The target is the arginine ABC transporter ATP-binding protein from Pseudomonadota.

Target sequence: MACPSIDAKSRQINAIRQRVSMVFQRFNLFPHRTALENVMEGPVHVKGESVAQATARAKDLLASVGLAEKTQHYPRQLSGGQQQRVAIARALAMEPEAILFDEPTSALDPELVGEVLSVMRALADKGMTMVVVTHEMDFARSVSDRTLFLDGGRIAEQGPSRDVLTQPKNERVRDFLKRVTHAESLTS

Starting minibinder sequence: MKIDSVERVSDYKMKLKGGNQEVELAFKKKKGKSNVYVFALLSGEEAKVFIERIYEALEKKLKEQ

Predicted starting complex, target first:
């Protein structure tokens, strides 16, 4: 009763998922599992690592995102910023070639945004390839290589971040960047 | 950009195509710097839908191989 083609397709799909990880706006952590267990899920159940190996690495990853003291906490015992950092550690545990970030700070209180962006900056500094959907232009300016502005599902402007963020040619992009710059000035 | 196809250019590059537009994404290079791409959605589609289309396009490309 073996279905070799089904096994092959499942392995190919899993290989793609192991190469690219996602971080969601609303975390998508398992609410009845601890931070440690959330980080271990993929390594144990998808990659087949031993529980001992997965545990040790998950503790190291949680420490690397500043959560060494929170391994046994459940998501509801963590702030939104802490939950997002658990989600980042979970993504890293799969040893991906790239991480996709889906507006990772948009649902966070403003005072928690910086801690998540700091983790993301550290990942970029270590060479992680990242695709980030965000409106945090200070982040884009500091770490991104290319910035793309989409308007109504079409590319309004794209290019090297230095060029696009300092001398945008598209009117909608200029207006957006002026509003973000004015907001930053008013809050400083 | 509504992504309607993904073309793998090499082990580390892909093209996302939608209408007359395309974006080339380069993943981790053997000895290169990271590639960090920021997408800012000025209006329209939610980021979740956009990112899910990237993921679905990768799955579709795998099935075609």
């Amino acid at each position: 009763m073996a279905c070799p083609s089904i096994d092959a397709k499942s392995r190919q799909i899993n290989a793609i998922r192991q190469r690219v990880s996602m971080v969601f706006q609303r975390f998508n952590l398992f609410p009845h599992r601890t931070a440690l267990e959330n980080v271990m899920e993929g390594p144990v159940h998808v990659k087949g690592e031993s529980v001992a190996q997965a545990t040790a690495r998950a503790k190291d990853l949680l420490a690397s995102v500043g959560l060494a003291e929170k391994t046994q906490h459940y998501p509801r015992q963590l702030s939104g910023g802490q939950q997002q950092r658990v989600a980042i550690a979970r993504a890293l545990a799969m040893e991906p070639e790239a991480i996709l970030f889906d507006e990772p700070t948009s649902a966070l209180d403003p005072e928690l945004v910086g801690e998540v962006l700091s983790v993301m900056r550290a990942l970029a500094d270590k060479g992680m390839t990242m695709v980030v959907v965000t409106h945090e232009m200070d982040f884009a300016r500091s770490v991104s290589d290319r910035t793309l502005f989409l308007d109504g599902g079409r590319i309004a402007e794209q290019g090297p971040s230095r060029d696009v963020l300092t001398q945008p040619k598209n009117e909608r992009v200029r207006d957006f960047l002026k509003r973000v710059t004015h907001a930053e000035s008013l809050t400083s | 950009m509504k992504i309607d196809s993904v073309e793998r250019v090499s082990d580390y590059k892909m093209k996302l195509k939608g209408g007359n537009q395309e974006v080339e994404l380069a993943f981790k290079k053997k000895k290169g710097k990271s590639n960090v791409y920021v997408f800012a959605l000025l209006s329209g589609e939610e980021a979740k839908v956009f990112i899910e289309r990237i993921y679905e396009a990768l799955e579709k490309k795998l099935k075609e191989q």

All structures and outcomes here are computed predictions, plausible but untested by experiment.

## Round 1: position 39

F39→L is predicted to bind worse than its parent, the starting design. The binder's F39 lies against target V131, V133, L148 and L150, while its backbone pairs with V132 and T134. The leucine variant cannot be placed reliably, so we can only suspect that it underfills this hydrophobic site.

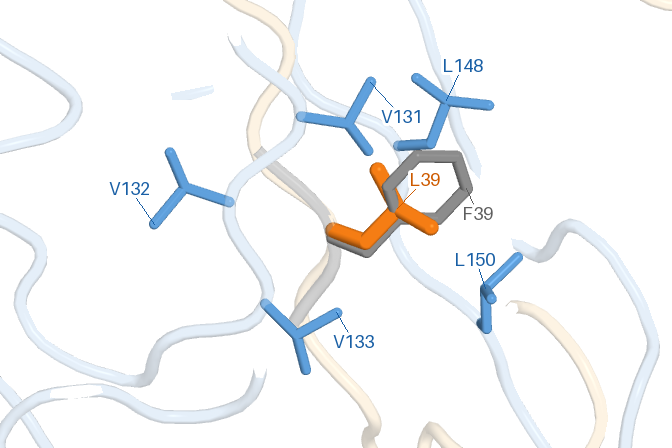
F39→L near target V131, V133, L148 and L150, with the old side chain gray, the new one orange and target residues blue. Dashes in these pictures mark polar contacts in a single prediction; the text goes by what most predictions agree on, which may be fewer bonds.

## Round 2: positions 51 and 54

After I51→L and I54→L, both in the binder's helix, the modelled interface is more stable. Residue 51 keeps target L100, D102 and V133 but leaves M22. Residue 54, which only grazed target L100, now rests on it and V131. Leucine's shape may fit better, though neither edit is tested alone. Both carry forward.

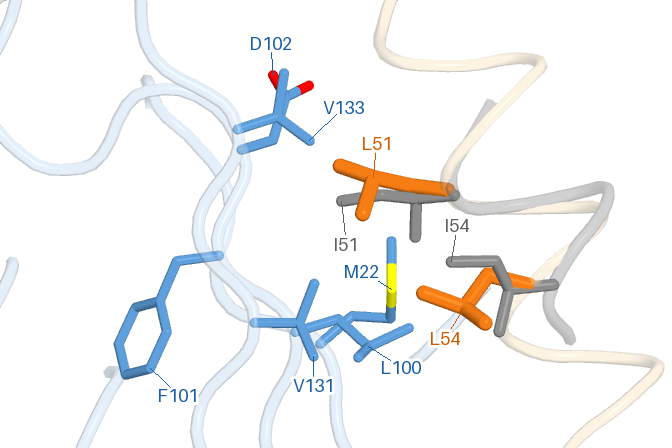
I51→L and I54→L with target M22, L100, D102, V131 and V133.

## Round 3: positions 25 and 35

Adding L25→F and N35→Y should weaken binding. On the binder's third strand, F25 meets target V131 more fully than leucine did. In the loop, Y35 keeps its backbone pairing with target M130 but loses the T129 contact and a backbone hydrogen bond to D145. Binder S34 also loses its bond to D145, so disturbing this loop may outweigh the added packing.

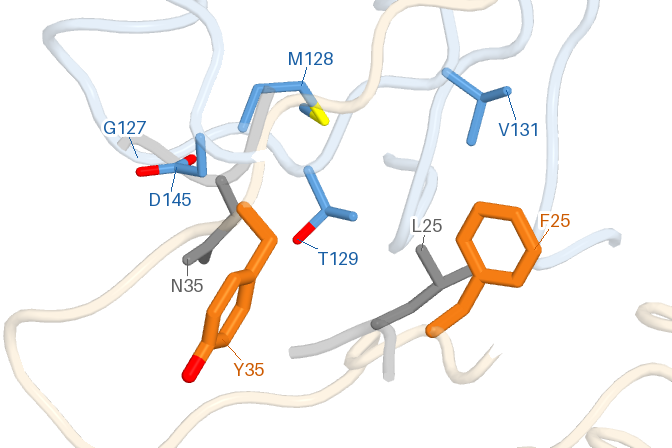
L25→F and N35→Y beside target T129, V131 and D145.

## Round 4: positions 47 and 59

Put simply, A47→E with E59→K is expected to loosen the binder's hold. Alanine 47 touched target V133, whereas glutamate sits near the like-charged E103. Further along the helix, E59 hydrogen-bonded to the backbone of target R19 and V20, while lysine merely brushes R17. Either charge could be to blame.

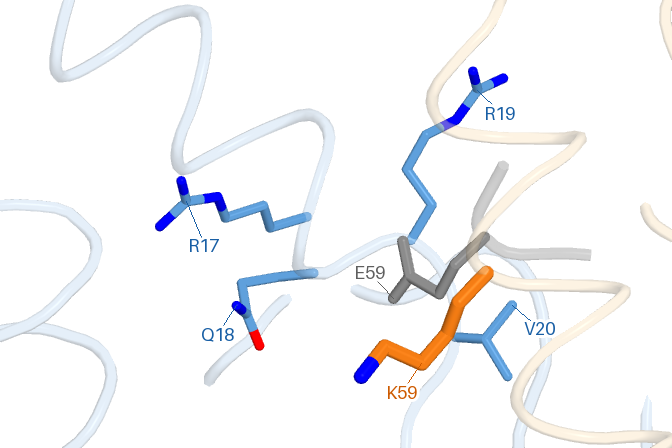
E59→K beside target R17, Q18, R19 and V20.

## Round 5: position 39

The predicted effect of F39→L, now judged against the round 2 parent, is reduced binding. Leucine preserves the backbone pairing and the contacts with target L148 and L150, trading V131 for V133. Nearby, binder S43 loses its hydrogen bonds to target D151 and G152. Both tests suggest that the larger ring seats this strand better.

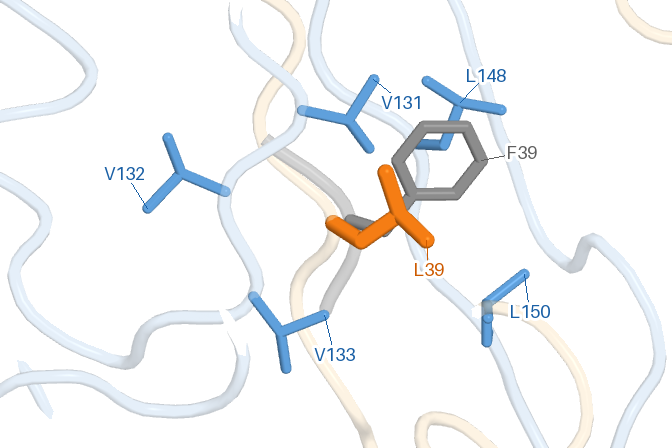
F39→L among target V131, V132, V133, L148 and L150.

## Round 6: position 1

Against the parent, M1→Q is computed to be far worse. The binder's terminal methionine lay on target L150 and I155 and paired its backbone with G153. Glutamine only skims target R154, and binder I3 takes over the G153 and I155 contacts. A polar amide probably suits this greasy patch poorly.

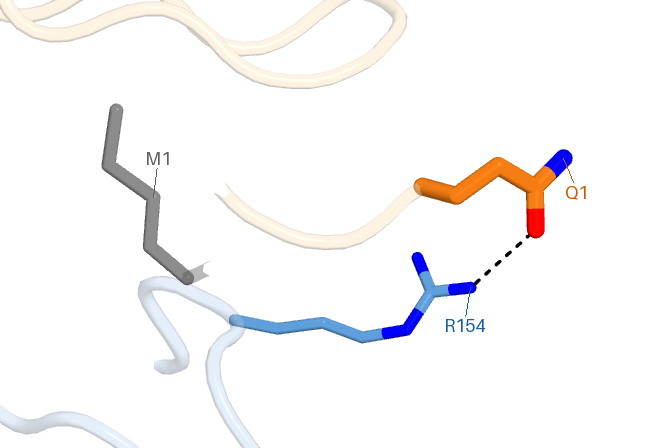
M1→Q near target R154, with the old binder overlaid on the new pose.

## Round 7: positions 48 and 54

With K48→N and L54→Y, the predicted interface is much less stable. Helix position 48 hardly reaches target D102 either way. Tyrosine 54 loses leucine's hold on target L100 and V131, and the binder shifts. I suspect the ring is too bulky, although the pair is not separated.

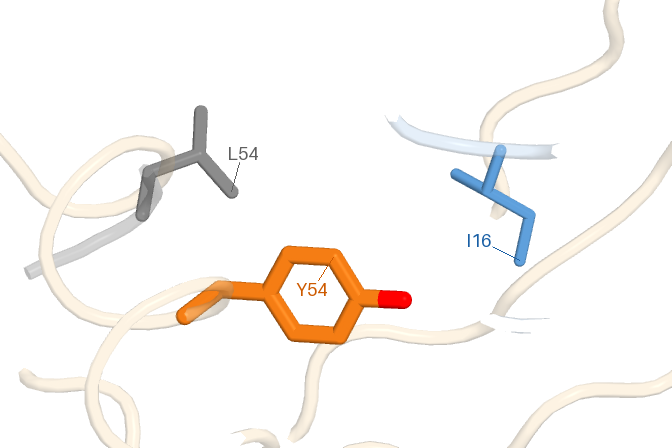
L54→Y and target I16, with the old binder overlaid on the new pose.

## Round 8: positions 38 and 50

Introducing V38→F and F50→N should make binding far weaker. On the binder's fourth strand, residue 38 keeps its backbone pairing but exchanges target F139 and S144 for T134, M137 and L165. In the helix, asparagine gives up the ring's contacts with target V133 and L150. Crowding at 38, lost hydrophobic cover at 50, or both could explain the drop.

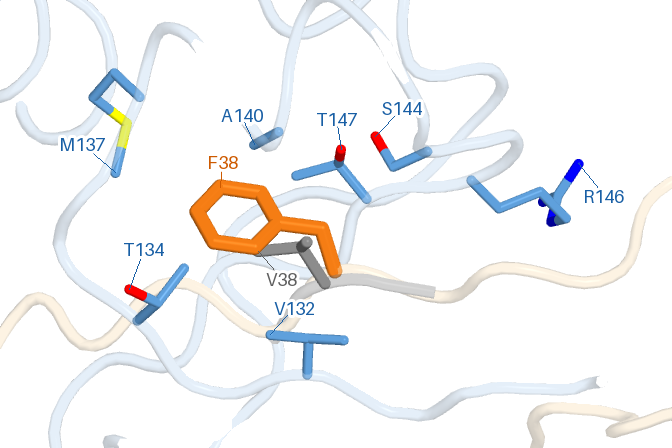
V38→F among target T134, M137, A140, S144 and T147.

## Round 9: position 41

In short, L41→N is predicted to make the binder stick more tightly. This loop leucine touched target V133 and L150, with a backbone hydrogen bond to H135. Asparagine instead lies against F149 and bonds to the backbone of L150, perhaps securing the end of the binder's fourth strand. The edit joins the parent.

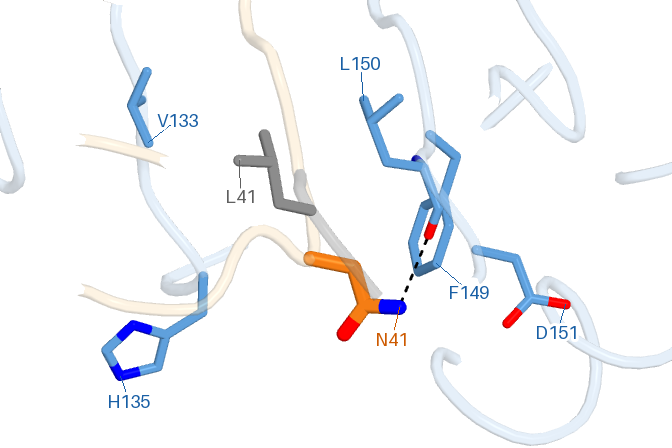
L41→N with target V133, H135, F149 and L150.

## Round 10: position 40

The computed effect of A40→M on binding is about neutral. Methionine retains this strand position's backbone pairing and its contacts with target M137 and F149, and adds H135 and T147. There seems to be room for a longer side chain but little reward, and the parent keeps alanine.

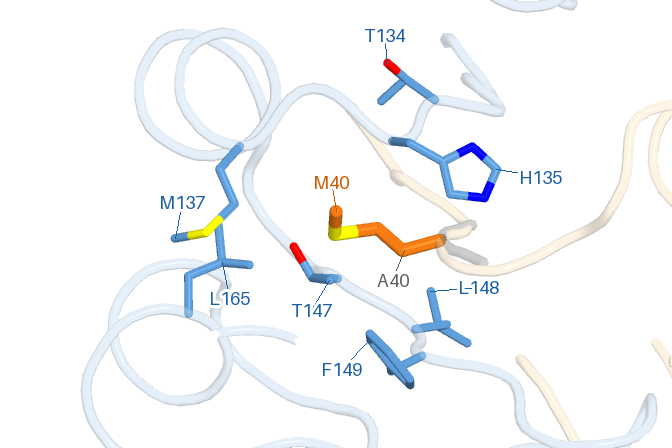
A40→M with target H135, M137, T147 and F149.

## Round 11: positions 34 and 41

S34→G with N41→D is predicted to be far worse than the parent. Glycine trades serine's contacts with target A124 and D145 for a backbone bond to G127. Aspartate leaves target F149 and L150, bonding through its backbone to H135. Its side chain cannot donate a hydrogen bond as asparagine's can, and glycine may slacken its loop, so either could contribute.

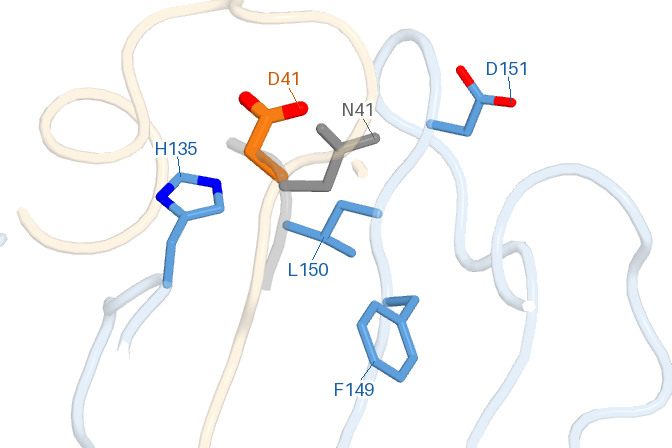
N41→D near target H135, F149, L150 and D151.

## Round 12: position 47

After A47→S, the modelled interface is about as stable as before. This helix position swaps a contact with target V133 for a hydrogen bond to D102, apparently an even exchange. The parent retains alanine.

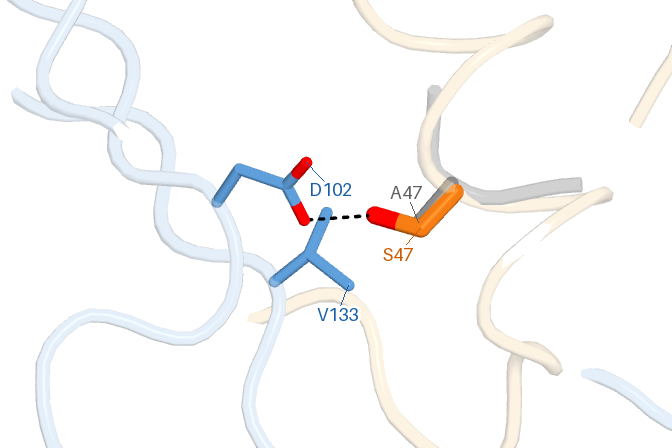
A47→S with target D102 and V133.

## Round 13: position 58

Adding L58→W should leave binding much the same. Leucine scarcely reached target V20 and L100 from the helix, while tryptophan covers V20, A98 and T129 and hydrogen-bonds to E97. Elsewhere, binder Q21 loses contacts with target R154 and I155, which may offset the gain. The edit is not kept.

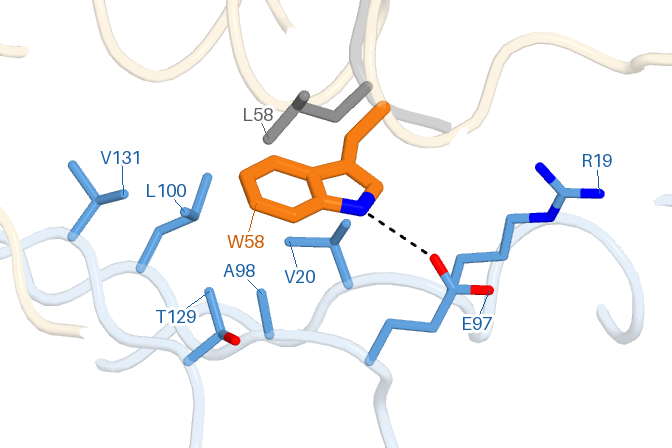
L58→W among target V20, E97, A98, L100 and T129.

## Round 14: positions 18 and 55

Together, G18→I and Y55→A are expected to tighten the binder's grip. On the second strand, isoleucine just reaches target I155, where glycine made no lasting contact. In the helix, alanine keeps target M22 and exchanges V20 for R17, which binder E59 now also meets. Removing the ring may let that target loop settle closer, but the contacts do not show which edit matters. Both carry forward.

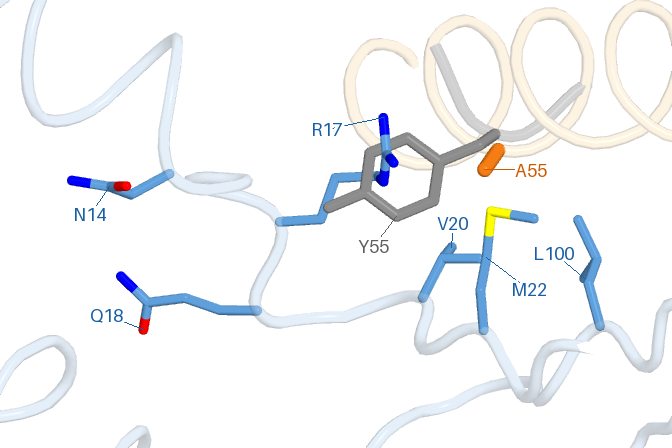
Y55→A near target R17, V20, M22 and L100.

## Round 15: position 59

Judged against the parent, E59→D has a roughly neutral effect on predicted binding. Aspartate keeps the hydrogen bonds to the backbone of target Q18, R19 and V20 and still touches R17, suggesting that the carboxylate matters more than its reach. Glutamate stays.

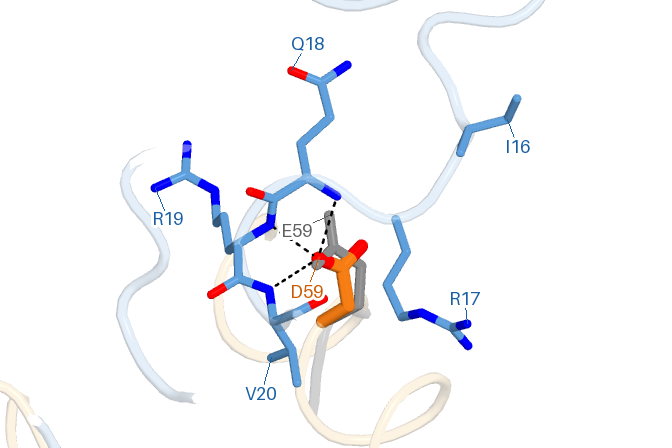
E59→D beside target R17, Q18, R19 and V20.

## What the target wants

The best design is the round 14 variant, carrying G18→I, L41→N, I51→L, I54→L and Y55→A, and it is predicted to bind far better than the start.

Final sequence: MKIDSVERVSDYKMKLKIGNQEVELAFKKKKGKSNVYVFANLSGEEAKVFLERLAEALEKKLKEQ

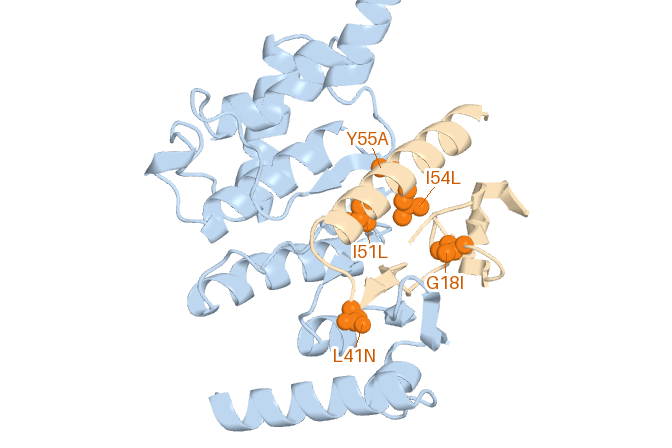
The final complex, with the target pale blue, the binder pale orange and side chains that differ from the start as orange spheres.

The predictions favor a binder whose residues 35 to 40 pair their backbone with the target strands that include M130 to V132 and R146 to L150. Along that stretch they prefer phenylalanine to leucine at binder position 39 and accept alanine or methionine at 40. Beyond it, they favor asparagine over leucine at 41, and methionine over glutamine at 1, by the target's hydrophobic L150.

On the binder's helix, they favor leucines at 51 and 54, tested together, against target L100, and an acidic residue at 59 for the backbone of target Q18 to V20. Alanine at binder position 55 does well alongside isoleucine at 18, while extra bulk at 58 earns nothing.

The remaining cautions come from paired edits, so each is less certain. The predictions lean against aromatic rings at binder positions 25, 35, 38 and 54, acids at 41 and 47, lysine at 59, glycine at 34, and asparagine in place of F50.